The target is aspartate 1-decarboxylase from an archaeon of the TACK group, an enzyme that converts aspartate to β-alanine; the sequence used may be just one domain of it. The site spans the strands near its C-terminus and a neighbouring acidic helix, and the binder is an antibody Fv.

Target sequence: MPIVLRAKIHGAVVTRKNLEYEGSLTLGEDLLEASGIWPYERVEVYNINNGARFSTYVIKGEPGAVELNGAAARLGEVGDRLIIAAYECVSAPIKPRIVLVRDNKPYKVL

Starting Fv: VH: EVKLEESGGGLVQPGGSMKLSCVASGFTFSLADINWVRQSPEKGLEWVAEILIFSRSVVTYYAESVKGRFTISSDKSKRSVYLQMNNLRAEDTGIYFCSLFVNYLDYWGQGTLVTVSS VL: QAVVTQESALTTSPGETVTLTCRSSTGAVKDEGLINWVQEKPDHLFTGLIGGTMERLPGVPARFSGSLIGDKAALTITGAQTDDEAIYFCALFDESDHVFGGGTKLTVL

Modelled complex:
């Protein structure tokens, strides 16, 4: 069965790096609700600024938060722009949910 | 059937205030993306403000021309979105529409006229 | 801030195919939901036609289609009818703005 894009958050900007924390990506609760991504869900992260691509899990943060935690902190800098993608194994085509971002908050849900 | 109905427009003097209402039905208010758009002969269509409605919060955006003067808000229990307009100027004159954006679909109300004139 | 440019006016005849275009000052138009098309009829009756560049809204006649042509978005009316006479706006969702074009007045003679 194909693994397809289920959700994508496009244009989130890193607000903090926490090298001493357990590896994760903190995302504002509004971005999670808009995208339908669950806390602790596995996501793929693409750093537009440096080209890094890595997997991690998401934890819930306050609106506006985009934080690289643990080993993920080595893969970006504050101010870097991210694409955050969740994938799903499916038996039929699905329409992915795309979240456009402004000021680290949902702007449009496509 | 999605239905949007604006009200609250009228004549107001420069520097005055006015509150517009948009009553919405026929869709789930959760995750609603509701916009105010205005039309004038001089500027055509101009986006004014947006509210995204989440379960515990809202996210709002404003056009630069209205930032600090206009406030968009919602009341889930009344299925309503409001536009509070303060310090009105002649260039704010126009027909104000609320619109719903969902899954690329763009539904429009019939508009309410705001005239800012001495 | 983006500037969205449309033809100011076009004239066609019943049964003809006409294409309206929409260009952004910030570069190529992308189809990831960045362009919507809206029809205005008298008096200030707005009806959504196309969302996400190509998706026809429910109830919109099949003669209306959205596409990309080069770096522009396009609205094509295949077999124009006299009641298609209207003003057509495109809307672009820029990172900074929600921007409308100036509108194209379509005359069907």
């Amino acid at each position: 069965m194909p693994i397809v894009l289920r959700a994508k958050i496009h244009g989130a900007v890193v607000t903090r790096k926490n090298l001493e924390y357990e590896g994760s990506l903190t995302l504002g609760e509004d971005l999670l609700e808009a995208s339908g991504i669950w806390p602790y869900e596995r996501v793929e992260v693409y750093n537009i600024n440096n080209g890094a691509r890595f997997s991690t899990y998401v934890i819930k943060g306050e609106p506006g938060a985009v934080e690289l935690n643990g080993a993920a902190a080595r893969l970006g800098e504050v101010g870097d722009r991210l694409i955050i993608a969740a994938y799903e194994c499916v038996s039929a085509p699905i329409k992915p949910r795309i979240v456009l971002v402004r000021d680290n908050k949902p702007y449009k849900v496509l | 059937e999605v239905k949007l109905e604006e009200s609250g427009g009228g004549l107001v003097q420069p520097g005055g205030s006015m509150k517009l209402s948009c009553v919405a039905s026929g869709f789930t208010f959760s995750l609603a993306d509701i916009n105010w758009v205005r039309q004038s002969p001089e500027k055509g269509l101009e986006w004014v403000a947006e509210i995204l409605i989440f379960s515990r919060s809202v996210v709002t955006y404003y056009a630069e021309s209205v930032k600090g003067r206009f406030t968009i808000s919602s009341d889930k229990s009344k299925r309503s979105v409001y536009l509070q307009m303060n310090n009105l100027r002649a260039e704010d004159t126009g027909i104000y529409f609320c619109s719903l954006f969902v899954n690329y679909l763009d539904y429009w109300g019939q508009g309410t006229l705001v005239t800012v004139s001495s | 801030q983006a500037v969205v440019t449309q033809e100011s006016a076009l004239t066609t005849s019943p049964g003809e195919t006409v294409t309206l275009t929409c260009r952004s000052s910030t570069g190529a138009v992308k189809d990831e939901g960045l362009i919507n098309w809206v029809q205005e009829k008298p008096d200030h009756l707005f009806t959504g036609l196309i969302g996400g560049t190509m998706e026809r809204l429910p109830g919109v006649p099949a003669r209306f289609s959205g596409s990309l042509i080069g770096d522009k978005a396009a609205l094509t009316i295949t077999g124009a009818q006299t009641d298609d006479e209207a003003i057509y706006f495109c809307a672009l969702f820029d990172e900074s703005d929600h921007v409308f074009g100036g509108g194209t007045k379509l005359t069907v003679l």

Every structure and outcome here is a prediction, and nothing has been measured at the bench. Numbering runs sequentially along each chain, without an antibody scheme. Binder residues are marked heavy or light, and the rest belong to the target.

At the start, heavy CDR-H2 lies against the helix at D30, E33 and A34. Heavy D33 and E50 form salt bridges with K108, while framework residue heavy Y61 hydrogen-bonds to the backbone of R102, K105 and P106. Heavy CDR-H3 covers L110, and light CDR-L3 reaches R81, R102 and Y107. This design is the current lead until a variant displaces it.

The first variant is heavy L52->W/heavy S55->Y/heavy Y104->D/light E95->W. Heavy L52 rests on P106 and Y107, heavy S55 hydrogen-bonds to E33, heavy Y104 lies against K95 and L110, and light E95 pairs with R81 and bonds to R102 through the backbone. The prediction says to drop it, as it binds far worse. No reliable placement emerges. Three bulky aromatics may crowd the interface, though I cannot single out one substitution.

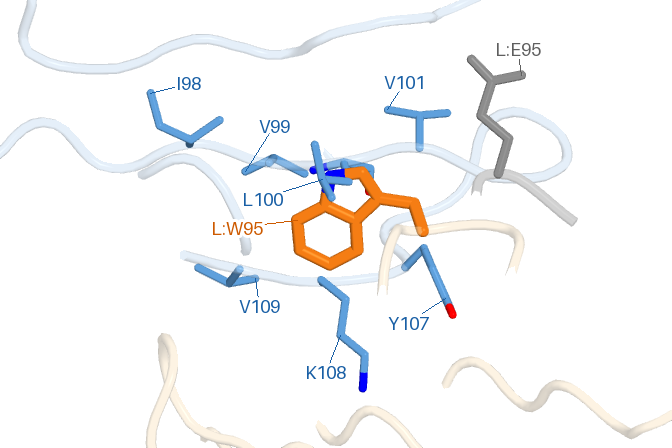
Light E95->W, with the variant laid onto the earlier design's pose, near target L100, V101, Y107 and K108; in the close-ups the old side chain is gray, the new one orange and the target's residues blue. In every panel, a dashed line is a polar contact in that particular model; the text follows the consensus of the predictions, so the two can differ.

Heavy S57->H changes a CDR-H2 serine that has no steady contact with the target. The way I see the prediction, this is a large loss for binding. The histidine reaches D30, but heavy Y104 leaves K95 and L110, and light D94 loses its backbone bond to R102. Losses that far away suggest the whole Fv shifts to accommodate the ring.

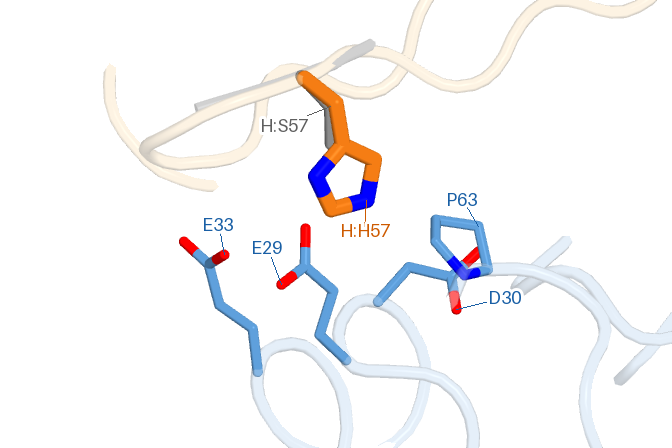
Heavy S57->H beside target E29, D30 and E33.

In heavy F54->K/heavy R56->H/heavy N103->L/light S96->Y, the outgoing phenylalanine covers D30, E33, A34 and P106, and the arginine sits near the like charge of K60. The asparagine only grazes K95 and V109, as the serine does R102. Computationally, this binder compares very unfavorably with the current lead, and its position on the target is uncertain. Lysine may be a poor substitute for a hydrophobic face at heavy 54, acidic helix notwithstanding, but the other changes confound that reading.

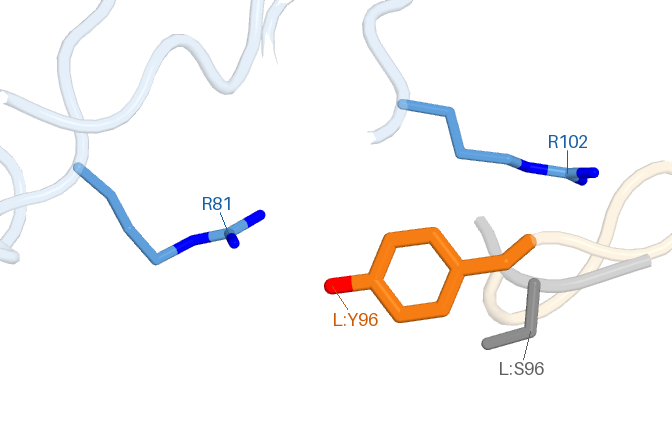
Light S96->Y near target R81 and R102, with the variant laid onto the earlier design's pose.

Light H98->D replaces a histidine that just brushes R102, Y107 and K108. The binder is predicted to engage the target about as tightly as the current lead, which stays. The aspartate makes a salt bridge with R102, while heavy Y104 loses K95. An exposed ion pair often earns little once the cost of shedding water is paid, which may apply here.

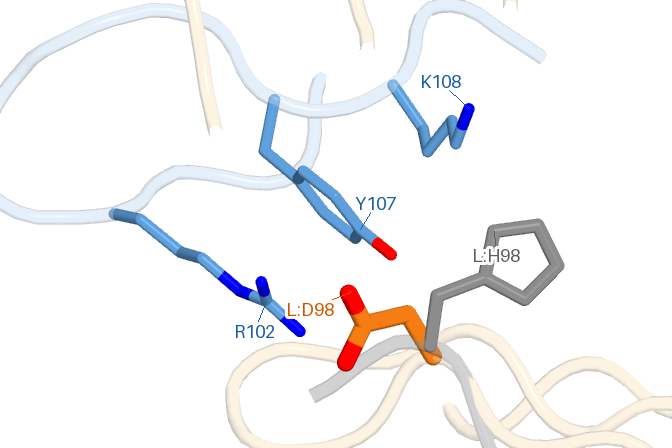
Light H98->D with target R102, Y107 and K108.

Heavy F54->L swaps out the ring that spans D30, E33, A34 and P106. After this substitution the binder is predicted to bind tighter, and it becomes the current lead. Leucine keeps only D30 and E33, and heavy V59 picks up P106, while heavy L31 leaves E33 and heavy L52 leaves Y107. The contacts alone do not explain the gain; perhaps leucine's shape lets the loop settle more comfortably against the helix.

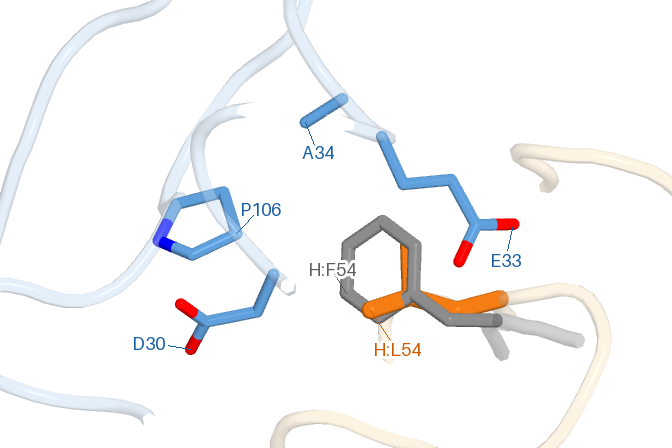
Heavy F54->L among target D30, E33, A34 and P106.

Next is heavy L54->I/heavy Y104->P/light F93->A/light E95->W. Heavy L54 touches D30 and E33, heavy Y104 touches L110, light F93 lies on L100 and K108, and light E95 holds R81 and R102. This variant is a drop, with far worse predicted binding. The isoleucine meets E33, A34 and P106, the proline hardly reaches K95, the alanine touches Y107, and the tryptophan leans on H10 and R81 without the salt bridge. E33 trades heavy S55 for heavy R56 and S57. I suspect that stripping two aromatic rings from the strands costs more than these new contacts return.

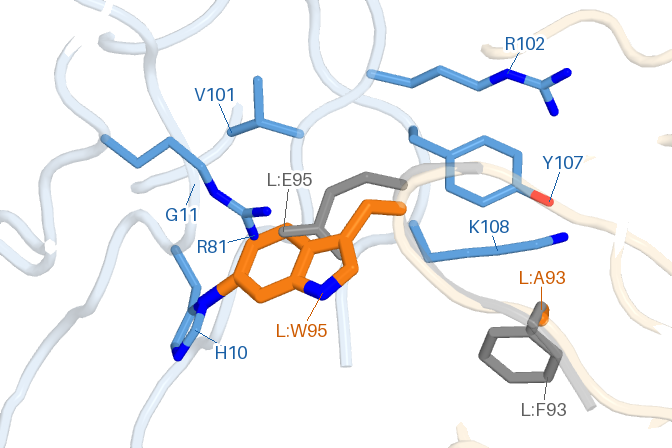
Light E95->W and light F93->A, with target H10, R81, R102, Y107 and K108.

Heavy S57->H now comes on the heavy L54 background, where the serine again has no steady partner. As I read the prediction, it is a non-event for binding, and the current lead stands. The histidine contacts and hydrogen-bonds to E29, while light E32 loses a salt bridge to K8. The same substitution was very costly alongside heavy F54, so the leucine probably leaves the loop more room to adjust.

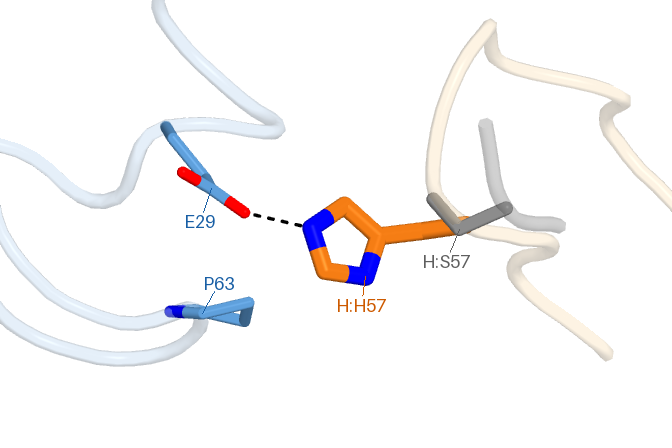
Heavy S57->H with target E29 and P63.

Heavy E50->Q/heavy L52->S/heavy S55->D/light D97->P alters a glutamate that touches Y107 and pairs with K108, a leucine on P106 and V109, a serine bonded to E33, and an aspartate loosely near R102 and Y107. In the computation this binder fares far worse than the current lead, with no dependable docking. The chemistry offers several suspects: a charge removed opposite K108, a hydrophobic contact given up, and an acid placed beside E33.

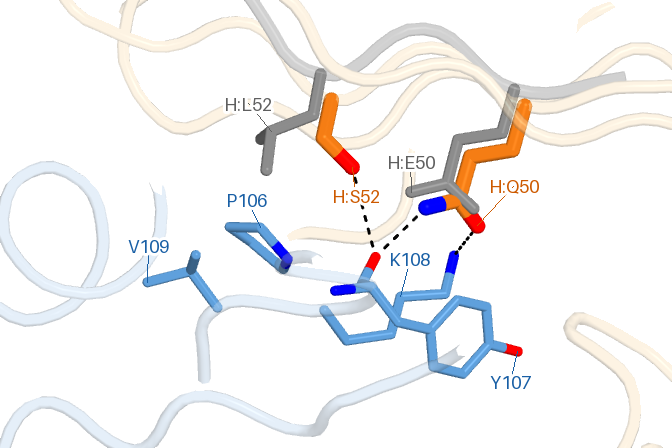
Heavy E50->Q and heavy L52->S, with target P106, Y107, K108 and V109.

With heavy L54->P/heavy Y104->S/light S96->V, the residues replaced are the leucine on D30 and E33, the tyrosine on L110, and a serine skimming R102. The binder is expected to engage the target much less tightly than the current lead. No clear binding mode appears. Proline could distort CDR-H2, and serine is probably too small to cover L110.

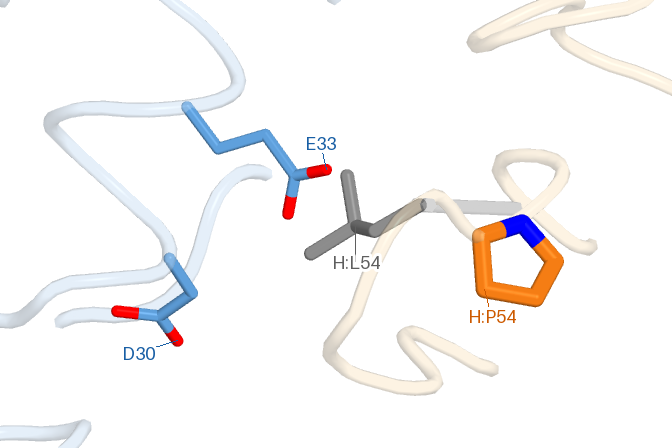
Heavy L54->P beside target D30 and E33.

In heavy S55->K/light F93->Y/light H98->D, the serine hydrogen-bonds to E33, the phenylalanine rests on L100 and K108, and the histidine hydrogen-bonds to Y107. After these substitutions, predicted binding is tighter, and all three enter the current lead. Light D98 pairs with R102 and both contacts and hydrogen-bonds to Y107, whereas heavy K55 only skims E33 and light Y93 only skims Y107 and K108. Heavy L54 gains A34, heavy R56 gains E33 and heavy N103 bonds to K95, though the light E32 bridge to K8 goes. Better charge matching on both sides is plausible, but the aspartate alone was neutral in the starting design, so credit stays with the set.

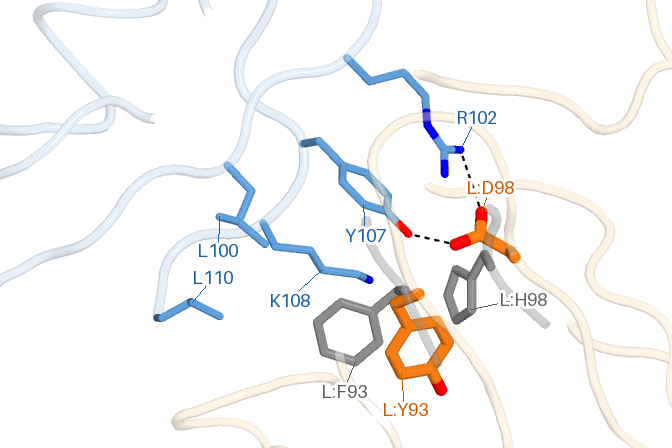
Light F93->Y and light H98->D, with target L100, R102, Y107, K108 and L110.

Heavy L31->E/heavy F101->M/light S96->T/light D97->H replaces a leucine on V109, a phenylalanine on K108 and L110, a serine at the fringe of R102, and an aspartate with a backbone bond to R102. This one is a drop, predicted to bind worse. Heavy E31 finds a salt bridge with R97, but heavy M101 keeps only K108, both new light residues make marginal contact, and heavy L54 leaves D30. The new ion pair apparently cannot make up for the lost hydrophobic cover and backbone bond.

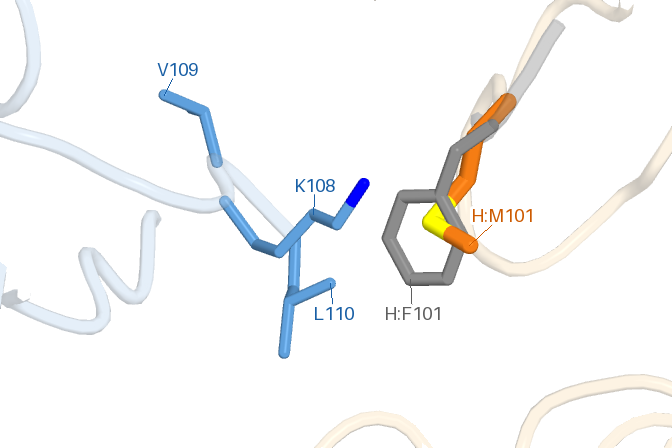
Heavy F101->M with target K108, V109 and L110.

Light D94->E adds one methylene to a residue that has a backbone hydrogen bond with R102. To my eye, the prediction shows a loss for binding. The glutamate has no steady contact, and light S96 takes over the bond to R102. Light E32 also leaves H10, and heavy R56 leaves E33. Since the charge is unchanged, I infer that the shorter aspartate helps set the shape of CDR-L3.

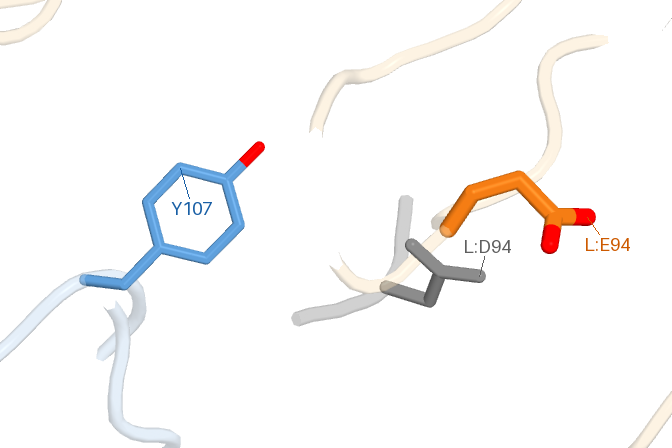
Light D94->E near target Y107.

Heavy L52->N/heavy L54->F/heavy R56->K/light D98->Y changes the leucine on P106 and V109, the leucine on D30, E33 and A34, the arginine against E33, and the aspartate holding R102 and Y107. Computationally, it falls far short of the current lead and cannot be placed with confidence. It undoes the favorable leucine at heavy 54, makes heavy 52 polar and removes the charge facing R102, any of which could contribute.

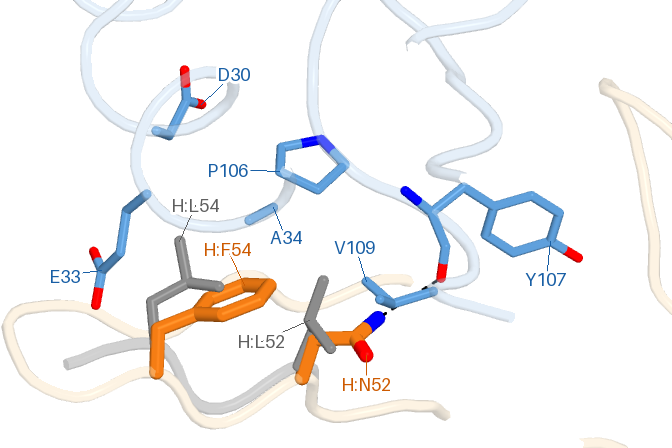
Heavy L54->F and heavy L52->N, with target D30, E33, A34, P106, Y107 and V109.

In heavy R56->K/heavy S57->H/light E95->P/light S96->K, heavy R56 lies against E33 and heavy S57 now hydrogen-bonds to it. Light E95 holds R81 and R102, and light S96 grazes R102. This binder is predicted to engage the target more tightly, and it becomes the current lead with all four substitutions. Heavy K56 and H57 both make backbone bonds to E33, and the histidine also hydrogen-bonds to it and lies over E29 and D30. Light P95 gives up the R81 bridge but keeps the backbone bond to R102, light K96 stays peripheral, and light D94 gains a backbone bond to Y107. Heavy L54 leaves D30 and light E32 leaves H10. A fuller grip on the helix and a stiffer CDR-L3 may both help.

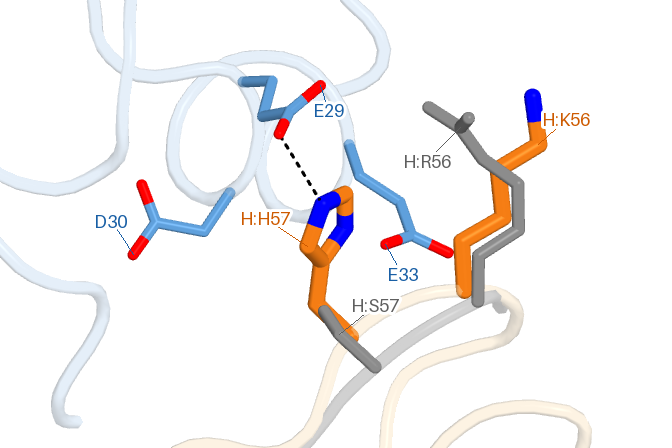
Heavy S57->H and heavy R56->K, with target E29, D30 and E33.

Light E32->I/light Y93->L/light D98->N replaces a glutamate now paired with R81, a tyrosine on K108, and the aspartate on R102 and Y107. After this, the binder is expected to bind more loosely, so the current lead stays. The isoleucine finds no steady partner, and the leucine and asparagine make only glancing contacts. Light L34 leaves L100, and light D94 loses its backbone bonds to R102 and Y107. Neutralizing two acids that face arginines is the likeliest cause.

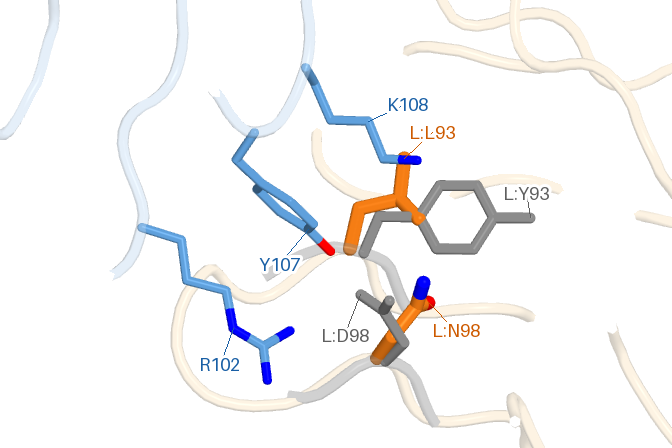
Light D98->N and light Y93->L, with target R102, Y107 and K108.

Heavy L54->Y/heavy F101->E/light Y93->D exchanges the leucine on E33 and A34, the phenylalanine on K108 and L110, and the tyrosine on K108. The variant is a drop, with far worse predicted binding and no trustworthy placement. Acids might seem to suit K108, but heavy D33 and E50 already pair with it. More acids would probably repel those while removing the rings that flank the lysine.

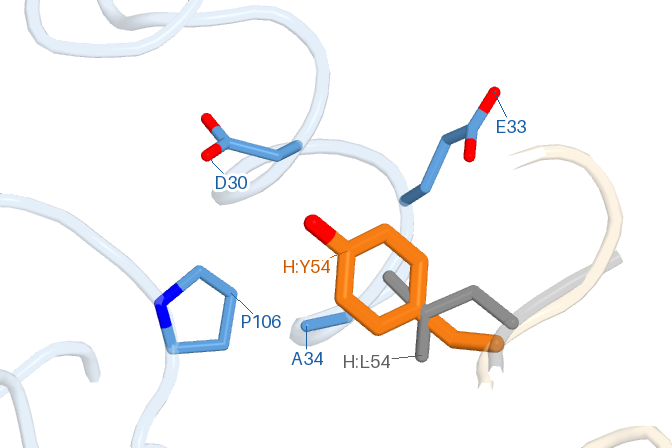
Heavy L54->Y among target D30, E33, A34 and P106.

In heavy L54->V/heavy K56->H/light P95->K/light D98->T, the leucine touches E33 and A34, the lysine holds E33, the proline has a backbone bond to R102, and the aspartate holds R102 and Y107. I read the prediction as a large loss for binding. The valine and histidine keep their predecessors' contacts, but light K95 sits near the positive R81 and light T98 scarcely reaches Y107. Light D97 takes over the R102 bridge and heavy L52 gains Y107, yet heavy K55 and H57 each lose a bond to E33, and heavy Y61 loses its bond to K105. Charge mismatch on the light side may be unsettling the whole interface.

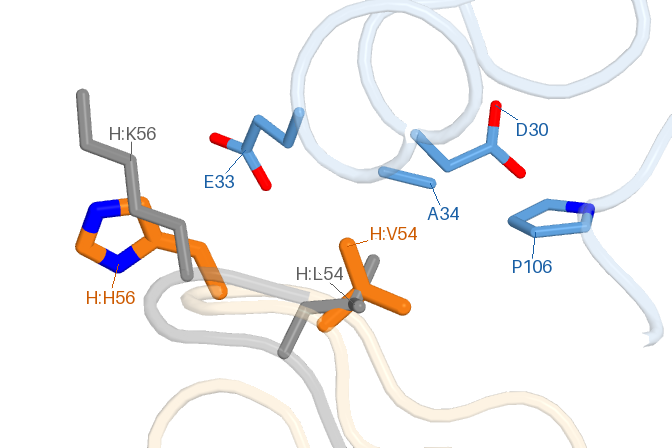
Heavy L54->V and heavy K56->H, with target D30, E33, A34 and P106.

The best design overall carries heavy F54->L/S55->K/R56->K/S57->H and light F93->Y/E95->P/S96->K/H98->D. It is predicted to bind far better than the start, with a confidently modelled interface.

Final Fv: VH: EVKLEESGGGLVQPGGSMKLSCVASGFTFSLADINWVRQSPEKGLEWVAEILILKKHVVTYYAESVKGRFTISSDKSKRSVYLQMNNLRAEDTGIYFCSLFVNYLDYWGQGTLVTVSS VL: QAVVTQESALTTSPGETVTLTCRSSTGAVKDEGLINWVQEKPDHLFTGLIGGTMERLPGVPARFSGSLIGDKAALTITGAQTDDEAIYFCALYDPKDDVFGGGTKLTVL

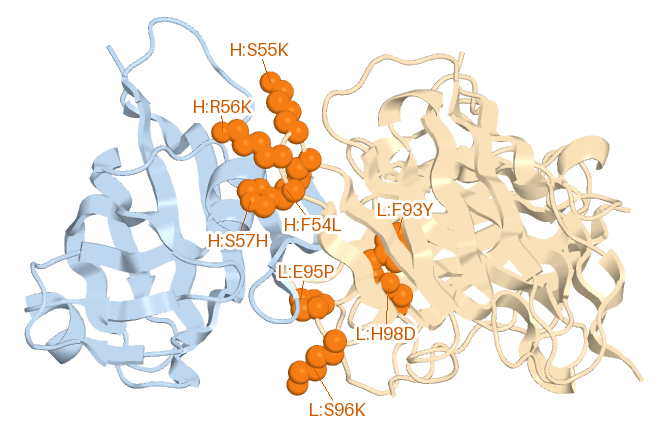
The whole final complex, with the target pale blue, the binder pale orange, and side chains that differ from the start as orange spheres.

The predictions favor a binder that matches both the acidic helix and the basic strands. At the helix, they favor leucine over phenylalanine at heavy 54, followed by lysines at heavy 55 and 56 and histidine at 57, with backbone bonds converging on E33. That histidine depends on its surroundings and appears in an improvement only as part of a set.

Along the strands, the favored arrangement has acids at heavy 33 and 50 for K108, light 98 for R102 and light 32 for R81. Heavy Y61 and light D94 and P95 supply hydrogen bonds involving the backbone. Leucines at heavy 31 and 52 and light 34, with aromatics at heavy 101 and 104 and light 93, cover L100, P106, K108, V109 and L110.

The predictions disfavor lengthening light D94. On the weaker evidence of combined substitutions, they also argue against making those hydrophobic positions small or polar, neutralizing the acids that face arginines, or putting a positive charge at light 95. A new salt bridge does not by itself ensure better predicted binding, so each substitution is best judged by what the rest of the interface retains.